User: The target is the ribosomal silencing factor RsfS from Bacteroidota, a protein that keeps ribosomal subunits from joining. Its sequence: MTALSSKNKTTTLEEAIVDGLLEKKGKDAVIMDFSKMQNIAFERFIICSGSSTTQVNAIADAIIDSTITQCKEKPWHTEGRNNAEWILLDYGNIVVHIFLPEKREFYKLEDLWADAIMKPIEER
User: The binder is an antibody Fv, with each chain numbered sequentially from its own first residue. The starting design: VH: QVQLQQSDAELVKPGASVKISCKASGYTFTKNFMHWAKQKPEQGLEWIGYIDPSDDKTKYNEKFKGKATLTADKSSSTAYMQLNSLTSEDSAVYFCKRNTLSHWGQGTTLTVSS VL: DIQMTQSPASLSVSVGETVTITCRASENIDHVLAWYQQKQGKSPQLLVYAALLPGDGVPSRFSGSGSGTQYSLKINSLQSEDFGSYYCQHQYSTPLTFGGGTRLEIK

Backbone model:
């Protein structure tokens, strides 16, 4: 039981994901918005970093708990929970990527779509 | 537009060295790794290694240590691969590649022949 | 080093058929795998990354699946432009090894 997003009683899936990742101190978080691009199977990525595999898993748990609590949504598919170097939470139109920083730097997923709209996530 | 323009095909003698270039444009050169791969017609693709142009750190497939040397020139946004002590086994098409998931150069054909 | 065993090595099929290509990793690669298409005389092009996610501009008839050590690329309703070679590559740890490739030919 919590006042998750302060005064807002209708929480979007995106907002619930952001609330969860910030609760567990997800770093360098960004939303990639693909809605203006053609032939993309998803609408958004939400990407952040955790400093350890323990924190990466904790961020994933916090996101899932937040989306269940606030939106009654669960990911359709998850990958990477065992090693927790890169966790993927697939909500369909939104895909969440949680990385160790060196893995994020190595893959540079953000750079794959130059035309996506990039929206940094700030603390509220 | 991201573009990786590789140097022209090379015909060289055994024992020589060659330096293949890969000129990058359409992105900030120092913010991405440059990978290199070898392709022989019958043996498919092999990963050679990468360089981080921001600090010149490299990682090599052990198979290519001593054979390949990766360098980068920030001022010209160009990555280089030098291949030493060439033999007929080095005859292949060599590709540069932006990061693990992004754009490939057009390939440079190396022919090592007496 | 993680070895990638790709099958089949070649396939002869007709336009409109559905094709599945598989890659087996010698160790768990935790979905860190890409699929590439390469047409004769061209550079490889990304089809799928993270085992599941389509690359930029990739038609929906291409889909990736799998986890752990077993991965597949499926091509539904083959088009004439889909003939060529296909490669998987794990990107889990260095060296980033490729599968042996699959040559897809018109029957």
């Amino acid at each position: 039981m919590t006042a998750l997003s302060s005064k807002n009683k209708t929480t979007t899936l995106e907002e619930a994901i952001v609330d969860g990742l910030l609760e567990k101190k997800g770093k360098d978080a960004v939303i990639m918005d693909f809605s203006k691009m053609q032939n993309i199977a998803f609408e958004r990525f939400i990407i952040c970093s955790g400093s350890s595999t323990t924190q990466v898993n904790a961020i994933a748990d916090a996101i899932i708990d937040s989306t269940i609590t606030q939106c009654k949504e669960k990911p359709w598919h998850t990958e990477g929970r065992n090693n927790a170097e890169w966790i993927l939470l697939d909500y369909g139109n939104i895909v969440v990527h949680i990385f160790l920083p060196e893995k994020r730097e190595f893959y540079k997923l953000e750079d794959l779509w130059a035309d996506a709209i990039m929206k940094p996530i700030e603390e509220r | 537009q991201v573009q990786l323009q590789q140097s022209d095909a090379e015909l060289v003698k055994p024992g020589a060295s060659v330096k293949i270039s890969c000129k990058a444009s359409g992105y900030t050169f120092t913010k991405n790794f440059m990978h290199w791969a070898k392709q022989k017609p019958e043996q498919g693709l092999e990963w050679i290694g990468y360089i981080d142009p921001s600090d010149d750190k490299t990682k090599y497939n052990e198979k290519f240590k001593g054979k390949a040397t990766l360098t980068a020139d920030k001022s010209s946004s160009t990555a280089y691969m030098q291949l030493n002590s060439l033999t007929s086994e080095d005859s292949a098409v060599y590709f540069c590649k932006r990061n693990t998931l992004s754009h490939w150069g057009q390939g440079t054909t190396l022919t090592v022949s007496s | 080093d993680i070895q990638m065993t790709q099958s089949p090595a070649s396939l002869s099929v007709s336009v409109g058929e559905t094709v599945t290509i598989t890659c087996r990793a010698s160790e768990n690669i935790d979905h860190v795998l890409a699929w590439y298409q390469q047409k004769q005389g061209k550079s490889p092009q990304l089809l799928v990354y993270a085992a599941l996610l389509p690359g930029d501009g990739v038609p929906s008839r291409f889909s990736g699946s799998g986890s752990g050590t077993q991965y597949s690329l499926k091509i539904n309703s083959l088009q004439s432009e889909d003939f060529g070679s296909y490669y998987c590559q794990h990107q889990y740890s260095t060296p980033l090894t490729f599968g042996g490739g699959t040559r897809l030919e018109i029957k």
User: How does it sit on the target?

Expert: Structures and outcomes here are all computed, not measured: the effect of each mutation is inferred from how a structure prediction model scores the interface. In the model, both chains gather around a target helix running from Glu105 to Leu112. Heavy-chain Phe33, His35, Tyr50 and Thr100 lie against target Phe106, and heavy-chain Leu101 meets target Leu112. Light-chain Tyr49 sits among target Phe45, Leu109, Leu112 and Trp113, while light-chain Val32 and Ala50 cover target Trp86. Two acidic residues lie near acidic target ones: heavy-chain Asp52 by Glu105, and light-chain Asp30 by Glu79.

User: Take light-chain Leu96→Phe first. What does Leu96 do?

Expert: It packs against target Phe106. The mutant is superior by the score, so Phe96 is carried forward. Phe96 keeps the same partner, and light-chain His31 now also reaches target Trp86, although heavy-chain His35 lets go of Phe106. A likely reason is that an aromatic ring suits an aromatic neighbour.

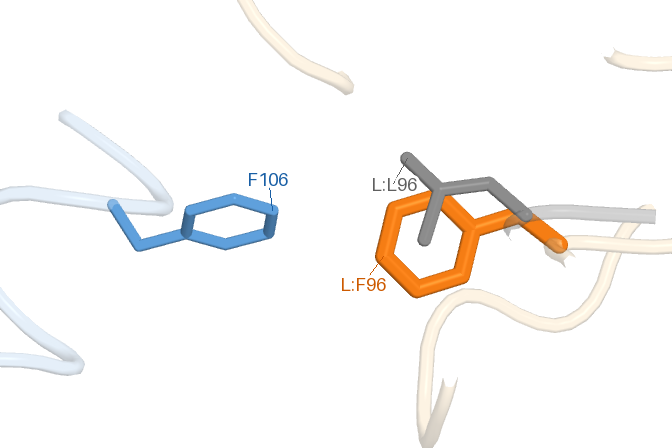
Light-chain Leu96→Phe, with the old side chain in gray, the new one in orange and target Phe106 in blue. The close-ups each come from a single predicted structure, whose polar contacts are dashed; the text counts only contacts that most of the models share.

User: What about heavy-chain Arg98→Gly + light-chain Tyr49→Asp?

Expert: Arg98 forms a salt bridge with target Asp111, and Tyr49 fills the greasy patch of Phe45, Leu109, Leu112 and Trp113. The modelled interface deteriorates badly, and neither mutation is kept. The model no longer places the binder with confidence, so there are no new contacts to read. Losing a charge pair and putting an acid among hydrophobic residues could each hurt; this mutant can't separate them.

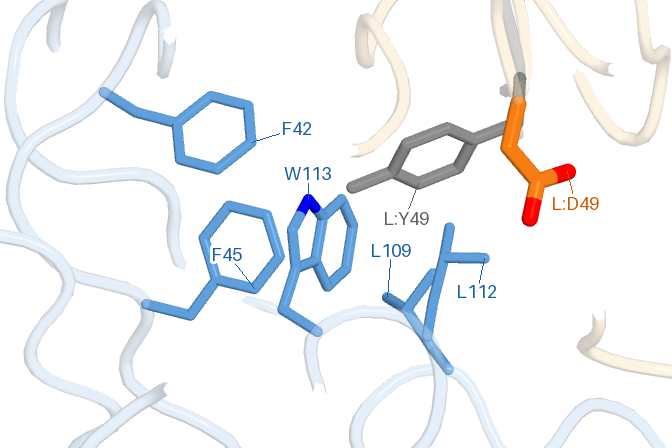
Light-chain Tyr49→Asp near target Phe42, Phe45, Leu109, Leu112 and Trp113.

User: And heavy-chain Asn32→Gln + light-chain Asp30→Ser?

Expert: In the best design so far, both residues make only slight contact: Asn32 with target Lys108 and Asp111, Asp30 with target Gly80 and Asn83. The predicted effect is negative, so both mutations are dropped. Yet Gln32 now packs against Lys108, and Ser30 hydrogen-bonds to Asn83. The contacts look no poorer, so they don't explain the result, and neither mutation can be singled out.

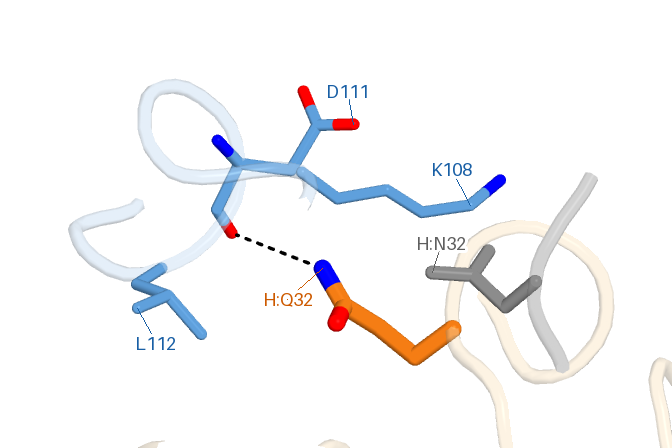
Heavy-chain Asn32→Gln near target Lys108, Asp111 and Leu112.

User: Next, light-chain Tyr49→Asp + light-chain Phe96→Ser.

Expert: Tyr49 still covers the patch around Leu109, Leu112 and Trp113, and Phe96 lies on Phe106. This mutant is far inferior by the score and is set aside. Again the model offers no trustworthy placement. Both mutations swap an aromatic side chain for a small polar one at a greasy surface, which probably costs packing, but their shares can't be told apart.

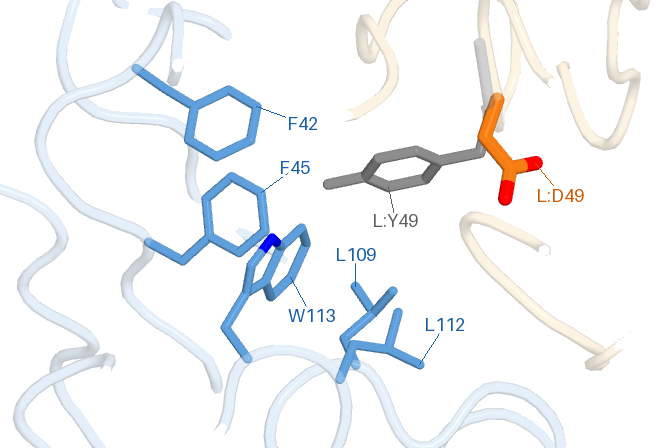
Light-chain Tyr49→Asp, shown with target Phe42, Phe45, Leu109, Leu112 and Trp113.

User: Heavy-chain Ser102→Arg?

Expert: Ser102 only grazes target Leu112. By the score, the mutant is practically level with the best design so far, which stays as it is. The Arg102 side chain hydrogen-bonds to the backbone of Leu112, but heavy-chain Thr100 loses Phe106, and light-chain Tyr49 loses Phe45 and Trp113. The new bond may simply be offset by the lost packing.

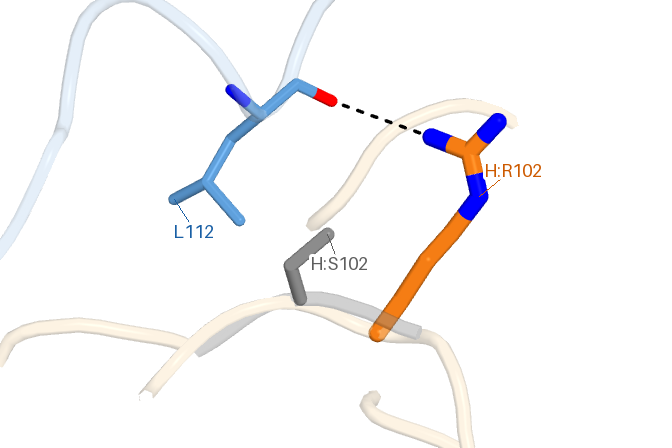
Heavy-chain Ser102→Arg beside target Leu112.

User: Now heavy-chain Phe33→Tyr + heavy-chain Leu101→Trp.

Expert: Phe33 packs on target Phe106, and Leu101 on target Leu112. The modelled interface improves, and both mutations are carried forward. Tyr33 keeps its hold on Phe106, while Trp101 spans Trp86, Tyr107 and Leu112. The broader aromatic surface of Trp is a plausible source of the gain, but the two mutations arrive together, so the credit stays shared.

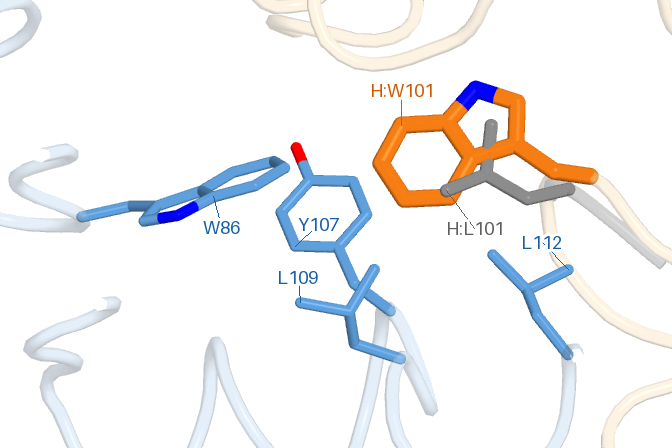
Heavy-chain Leu101→Trp with target Trp86, Tyr107, Leu109 and Leu112.

User: Light-chain Val32→Gly?

Expert: Val32 packs against target Trp86 and Tyr107. The mutant is inferior by the score, and Val32 stays. Gly32 has only a faint touch on Tyr107 left. Nearby, heavy-chain Tyr50 loses Phe106, and heavy-chain Arg98 trades its salt bridge with Asp111 for a hydrogen bond to that residue's backbone. Glycine has no side chain to cover the two aromatic residues, which probably matters here.

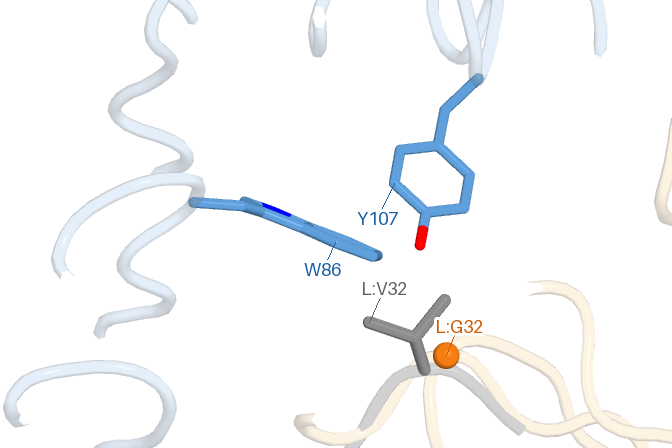
Light-chain Val32→Gly at target Trp86 and Tyr107.

User: Back to light-chain position 49, this time Tyr49→Val.

Expert: Tyr49 is in contact with target Phe45, Leu109, Leu112 and Trp113. The predicted effect is strongly positive, and Val49 joins the best design so far. Val49 keeps Leu109, Leu112 and Trp113 but gives up Phe45, while light-chain Leu46 now packs on Leu112. A compact, greasy side chain may suit this patch better than a bulky one with a hydroxyl, though the contacts alone don't account for so large a gain.

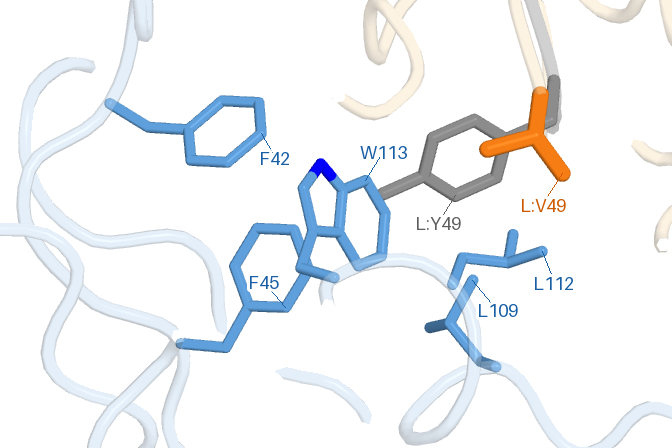
Light-chain Tyr49→Val with target Phe42, Phe45, Leu109, Leu112 and Trp113.

User: What if two positions go back: heavy-chain Trp101→Leu + light-chain Val49→Tyr?

Expert: Trp101 covers target Trp86, Tyr107 and Leu112; Val49 touches Leu109, Leu112 and Trp113. The modelled interface deteriorates sharply, so Trp101 and Val49 both remain. Leu101 holds only Leu112. Tyr49 regains Phe45, but that doesn't rescue the score. Losing the wide Trp surface may contribute, but the earlier Tyr49→Val result suggests that position 49 alone could account for much of the drop.

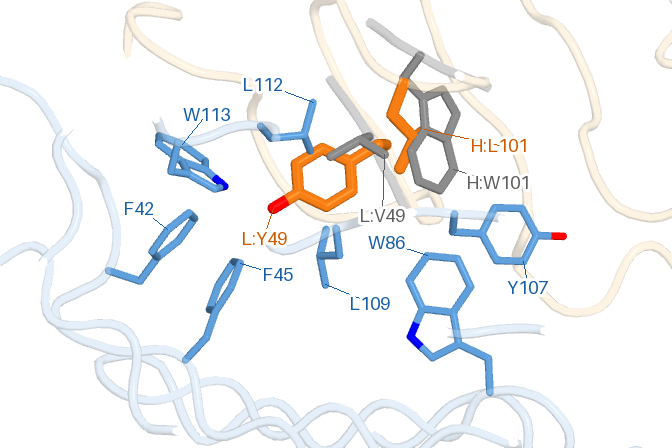
Light-chain Val49→Tyr and heavy-chain Trp101→Leu around target Phe42, Phe45, Trp86, Tyr107, Leu109, Leu112 and Trp113.

User: Heavy-chain Tyr50→Lys?

Expert: Tyr50 packs on target Phe106. The mutant is far inferior by the score, and Tyr50 is retained. The model finds no reliable arrangement for it, so there are no contacts to compare. Lys swaps an aromatic ring for a flexible charged chain, probably a poor partner for Phe106.

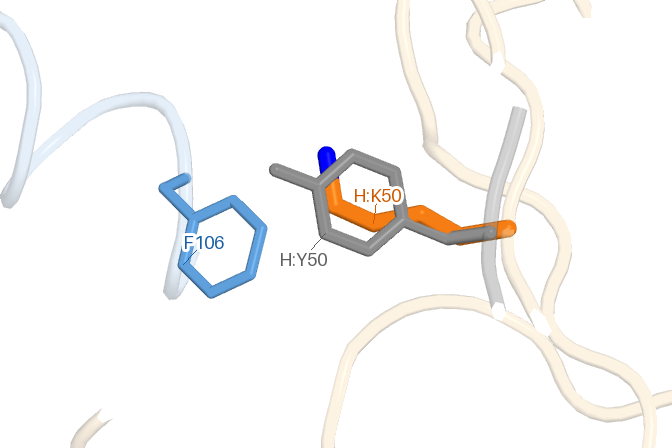
Heavy-chain Tyr50→Lys facing target Phe106.

User: Light-chain Asp56→Asn?

Expert: Asp56 lies against target Trp113. The predicted effect is close to nil, and Asp56 stays. Asn56 keeps Trp113. Heavy-chain Trp101 gains a hydrogen bond to the backbone of Tyr107, while light-chain Val49 loses Leu109 and Trp113. Asn is nearly the same size as Asp, so the negative charge seems to matter little here.

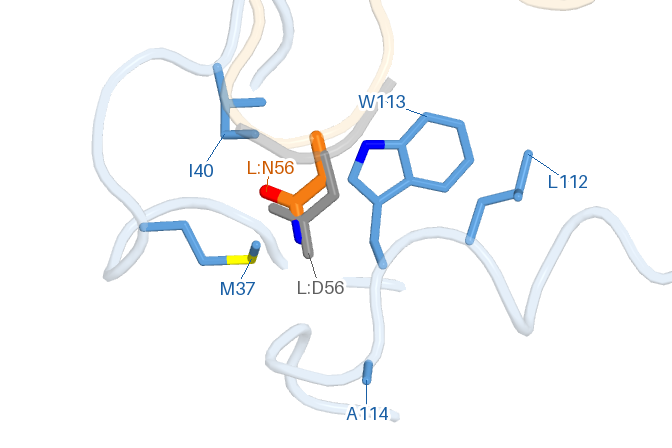
Light-chain Asp56→Asn near target Met37, Ile40, Leu112, Trp113 and Ala114.

User: And its neighbour, light-chain Gly55→Ile?

Expert: Gly55 has only marginal contact with target Trp113. The score hardly moves, so Gly55 is kept. Ile55 adds no more than a light touch on Leu112 and Trp113. Light-chain Leu53 gains Trp113, but Val49 loses it along with Leu109, and Asp56 shifts from Trp113 to Met37, close to the like charge of target Asp115. Gains and losses may roughly cancel.

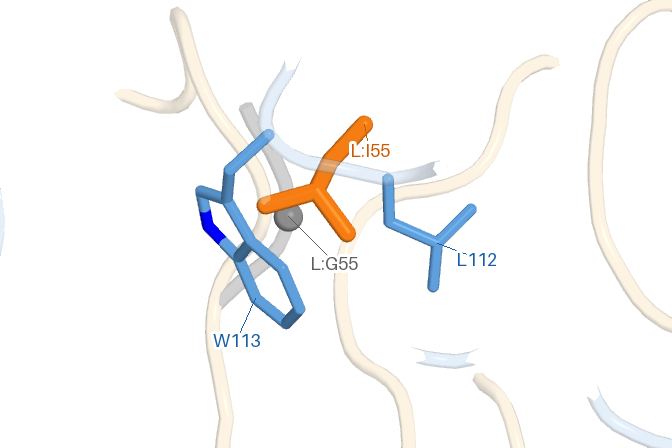
Light-chain Gly55→Ile by target Leu112 and Trp113.

User: Light-chain Tyr92→Asp?

Expert: Tyr92 hydrogen-bonds to target Asn83. The mutant scores about the same as the best design so far, and Tyr92 remains. Asp92 gives up that bond and only brushes Lys103 and Tyr107. The model seems to place little weight on the hydrogen bond.

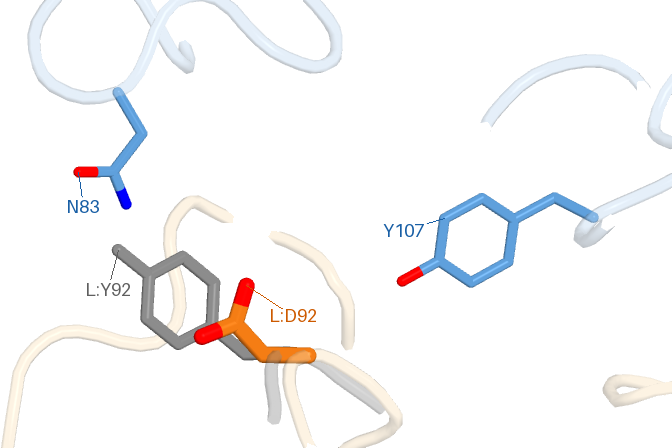
Light-chain Tyr92→Asp with target Asn83 and Tyr107.

User: Heavy-chain Asn99→Arg?

Expert: Asn99 packs against target Lys108. The predicted effect is negative, and Asn99 is kept. Arg99 forms a salt bridge with Asp111, but heavy-chain Arg98 loses its own with the same residue. Arg99 also sits close to Lys108, which carries the same charge. The salt bridge is thus moved rather than added, and the repulsion may tip the balance.

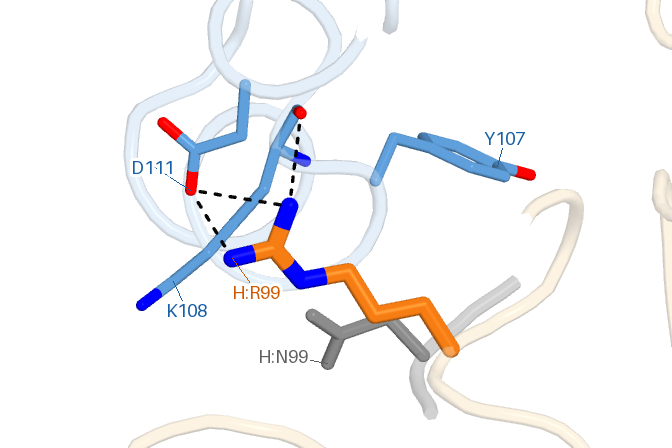
Heavy-chain Asn99→Arg near target Tyr107, Lys108 and Asp111.

User: Light-chain Pro54→Arg?

Expert: Pro54 makes slight contact with target Phe42 and Trp113. The mutant is neither superior nor inferior to any real degree, so Pro54 stays. Arg54 skims Asn39, Ile40, Ala41, Phe42 and Trp113 without settling firmly on any of them, which may be why its extra length brings no gain.

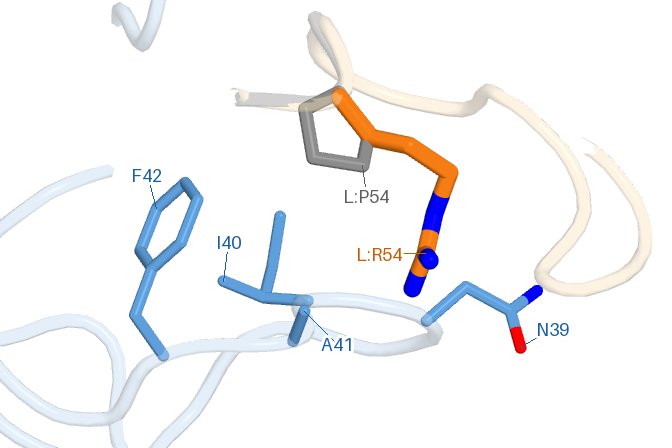
Light-chain Pro54→Arg beside target Asn39, Ile40, Ala41 and Phe42.

User: Which design stands at the end?

Expert: The one with light-chain Leu96→Phe, heavy-chain Phe33→Tyr, heavy-chain Leu101→Trp and light-chain Tyr49→Val. By the score it is far superior to the starting design, and its modelled interface is confident. Whether it really binds is unknown. The final sequences: VH: QVQLQQSDAELVKPGASVKISCKASGYTFTKNYMHWAKQKPEQGLEWIGYIDPSDDKTKYNEKFKGKATLTADKSSSTAYMQLNSLTSEDSAVYFCKRNTWSHWGQGTTLTVSS VL: DIQMTQSPASLSVSVGETVTITCRASENIDHVLAWYQQKQGKSPQLLVVAALLPGDGVPSRFSGSGSGTQYSLKINSLQSEDFGSYYCQHQYSTPFTFGGGTRLEIK

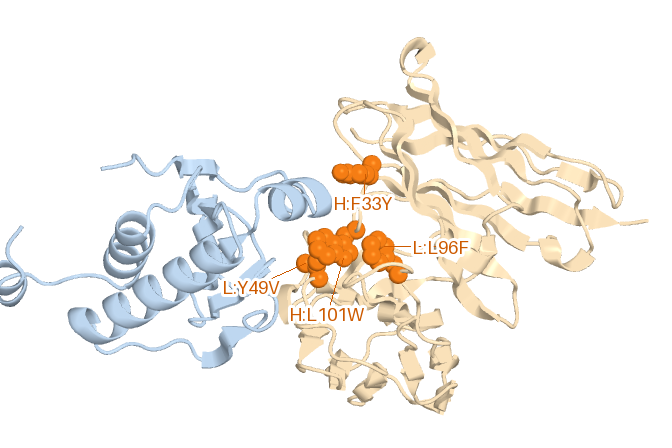
The whole final complex, with the target in pale blue, the binder in pale orange and the side chains that differ from the start as orange spheres.

User: So what does this target want from a binder?

Expert: The predictions favor greasy and aromatic side chains around the helix from Glu105 to Leu112. Target Phe106 wants aromatic partners: heavy-chain Tyr50, where Lys fares far worse, and light-chain Phe96, which beats Leu. Heavy-chain Tyr33 also serves there, but its change from Phe is never tested alone.

Light-chain position 49 favors a compact hydrophobic residue: Val is far superior to Tyr, and Asp appears only in mutants that fail badly, always with a second mutation. Light-chain Val32 should keep a side chain to cover Trp86 and Tyr107. Heavy-chain Trp101 bridges Trp86, Tyr107 and Leu112 and is probably helpful, though it is only ever tested alongside another mutation.

As for charge, heavy-chain Arg98 pairs with target Asp111 and looks worth keeping, though its loss is never tested alone. A second Arg at heavy-chain position 99, next to Lys108, is best avoided. Light-chain positions 54, 55, 56 and 92 and heavy-chain position 102 tolerate the mutations tried, so they offer freedom rather than predicted gains in affinity.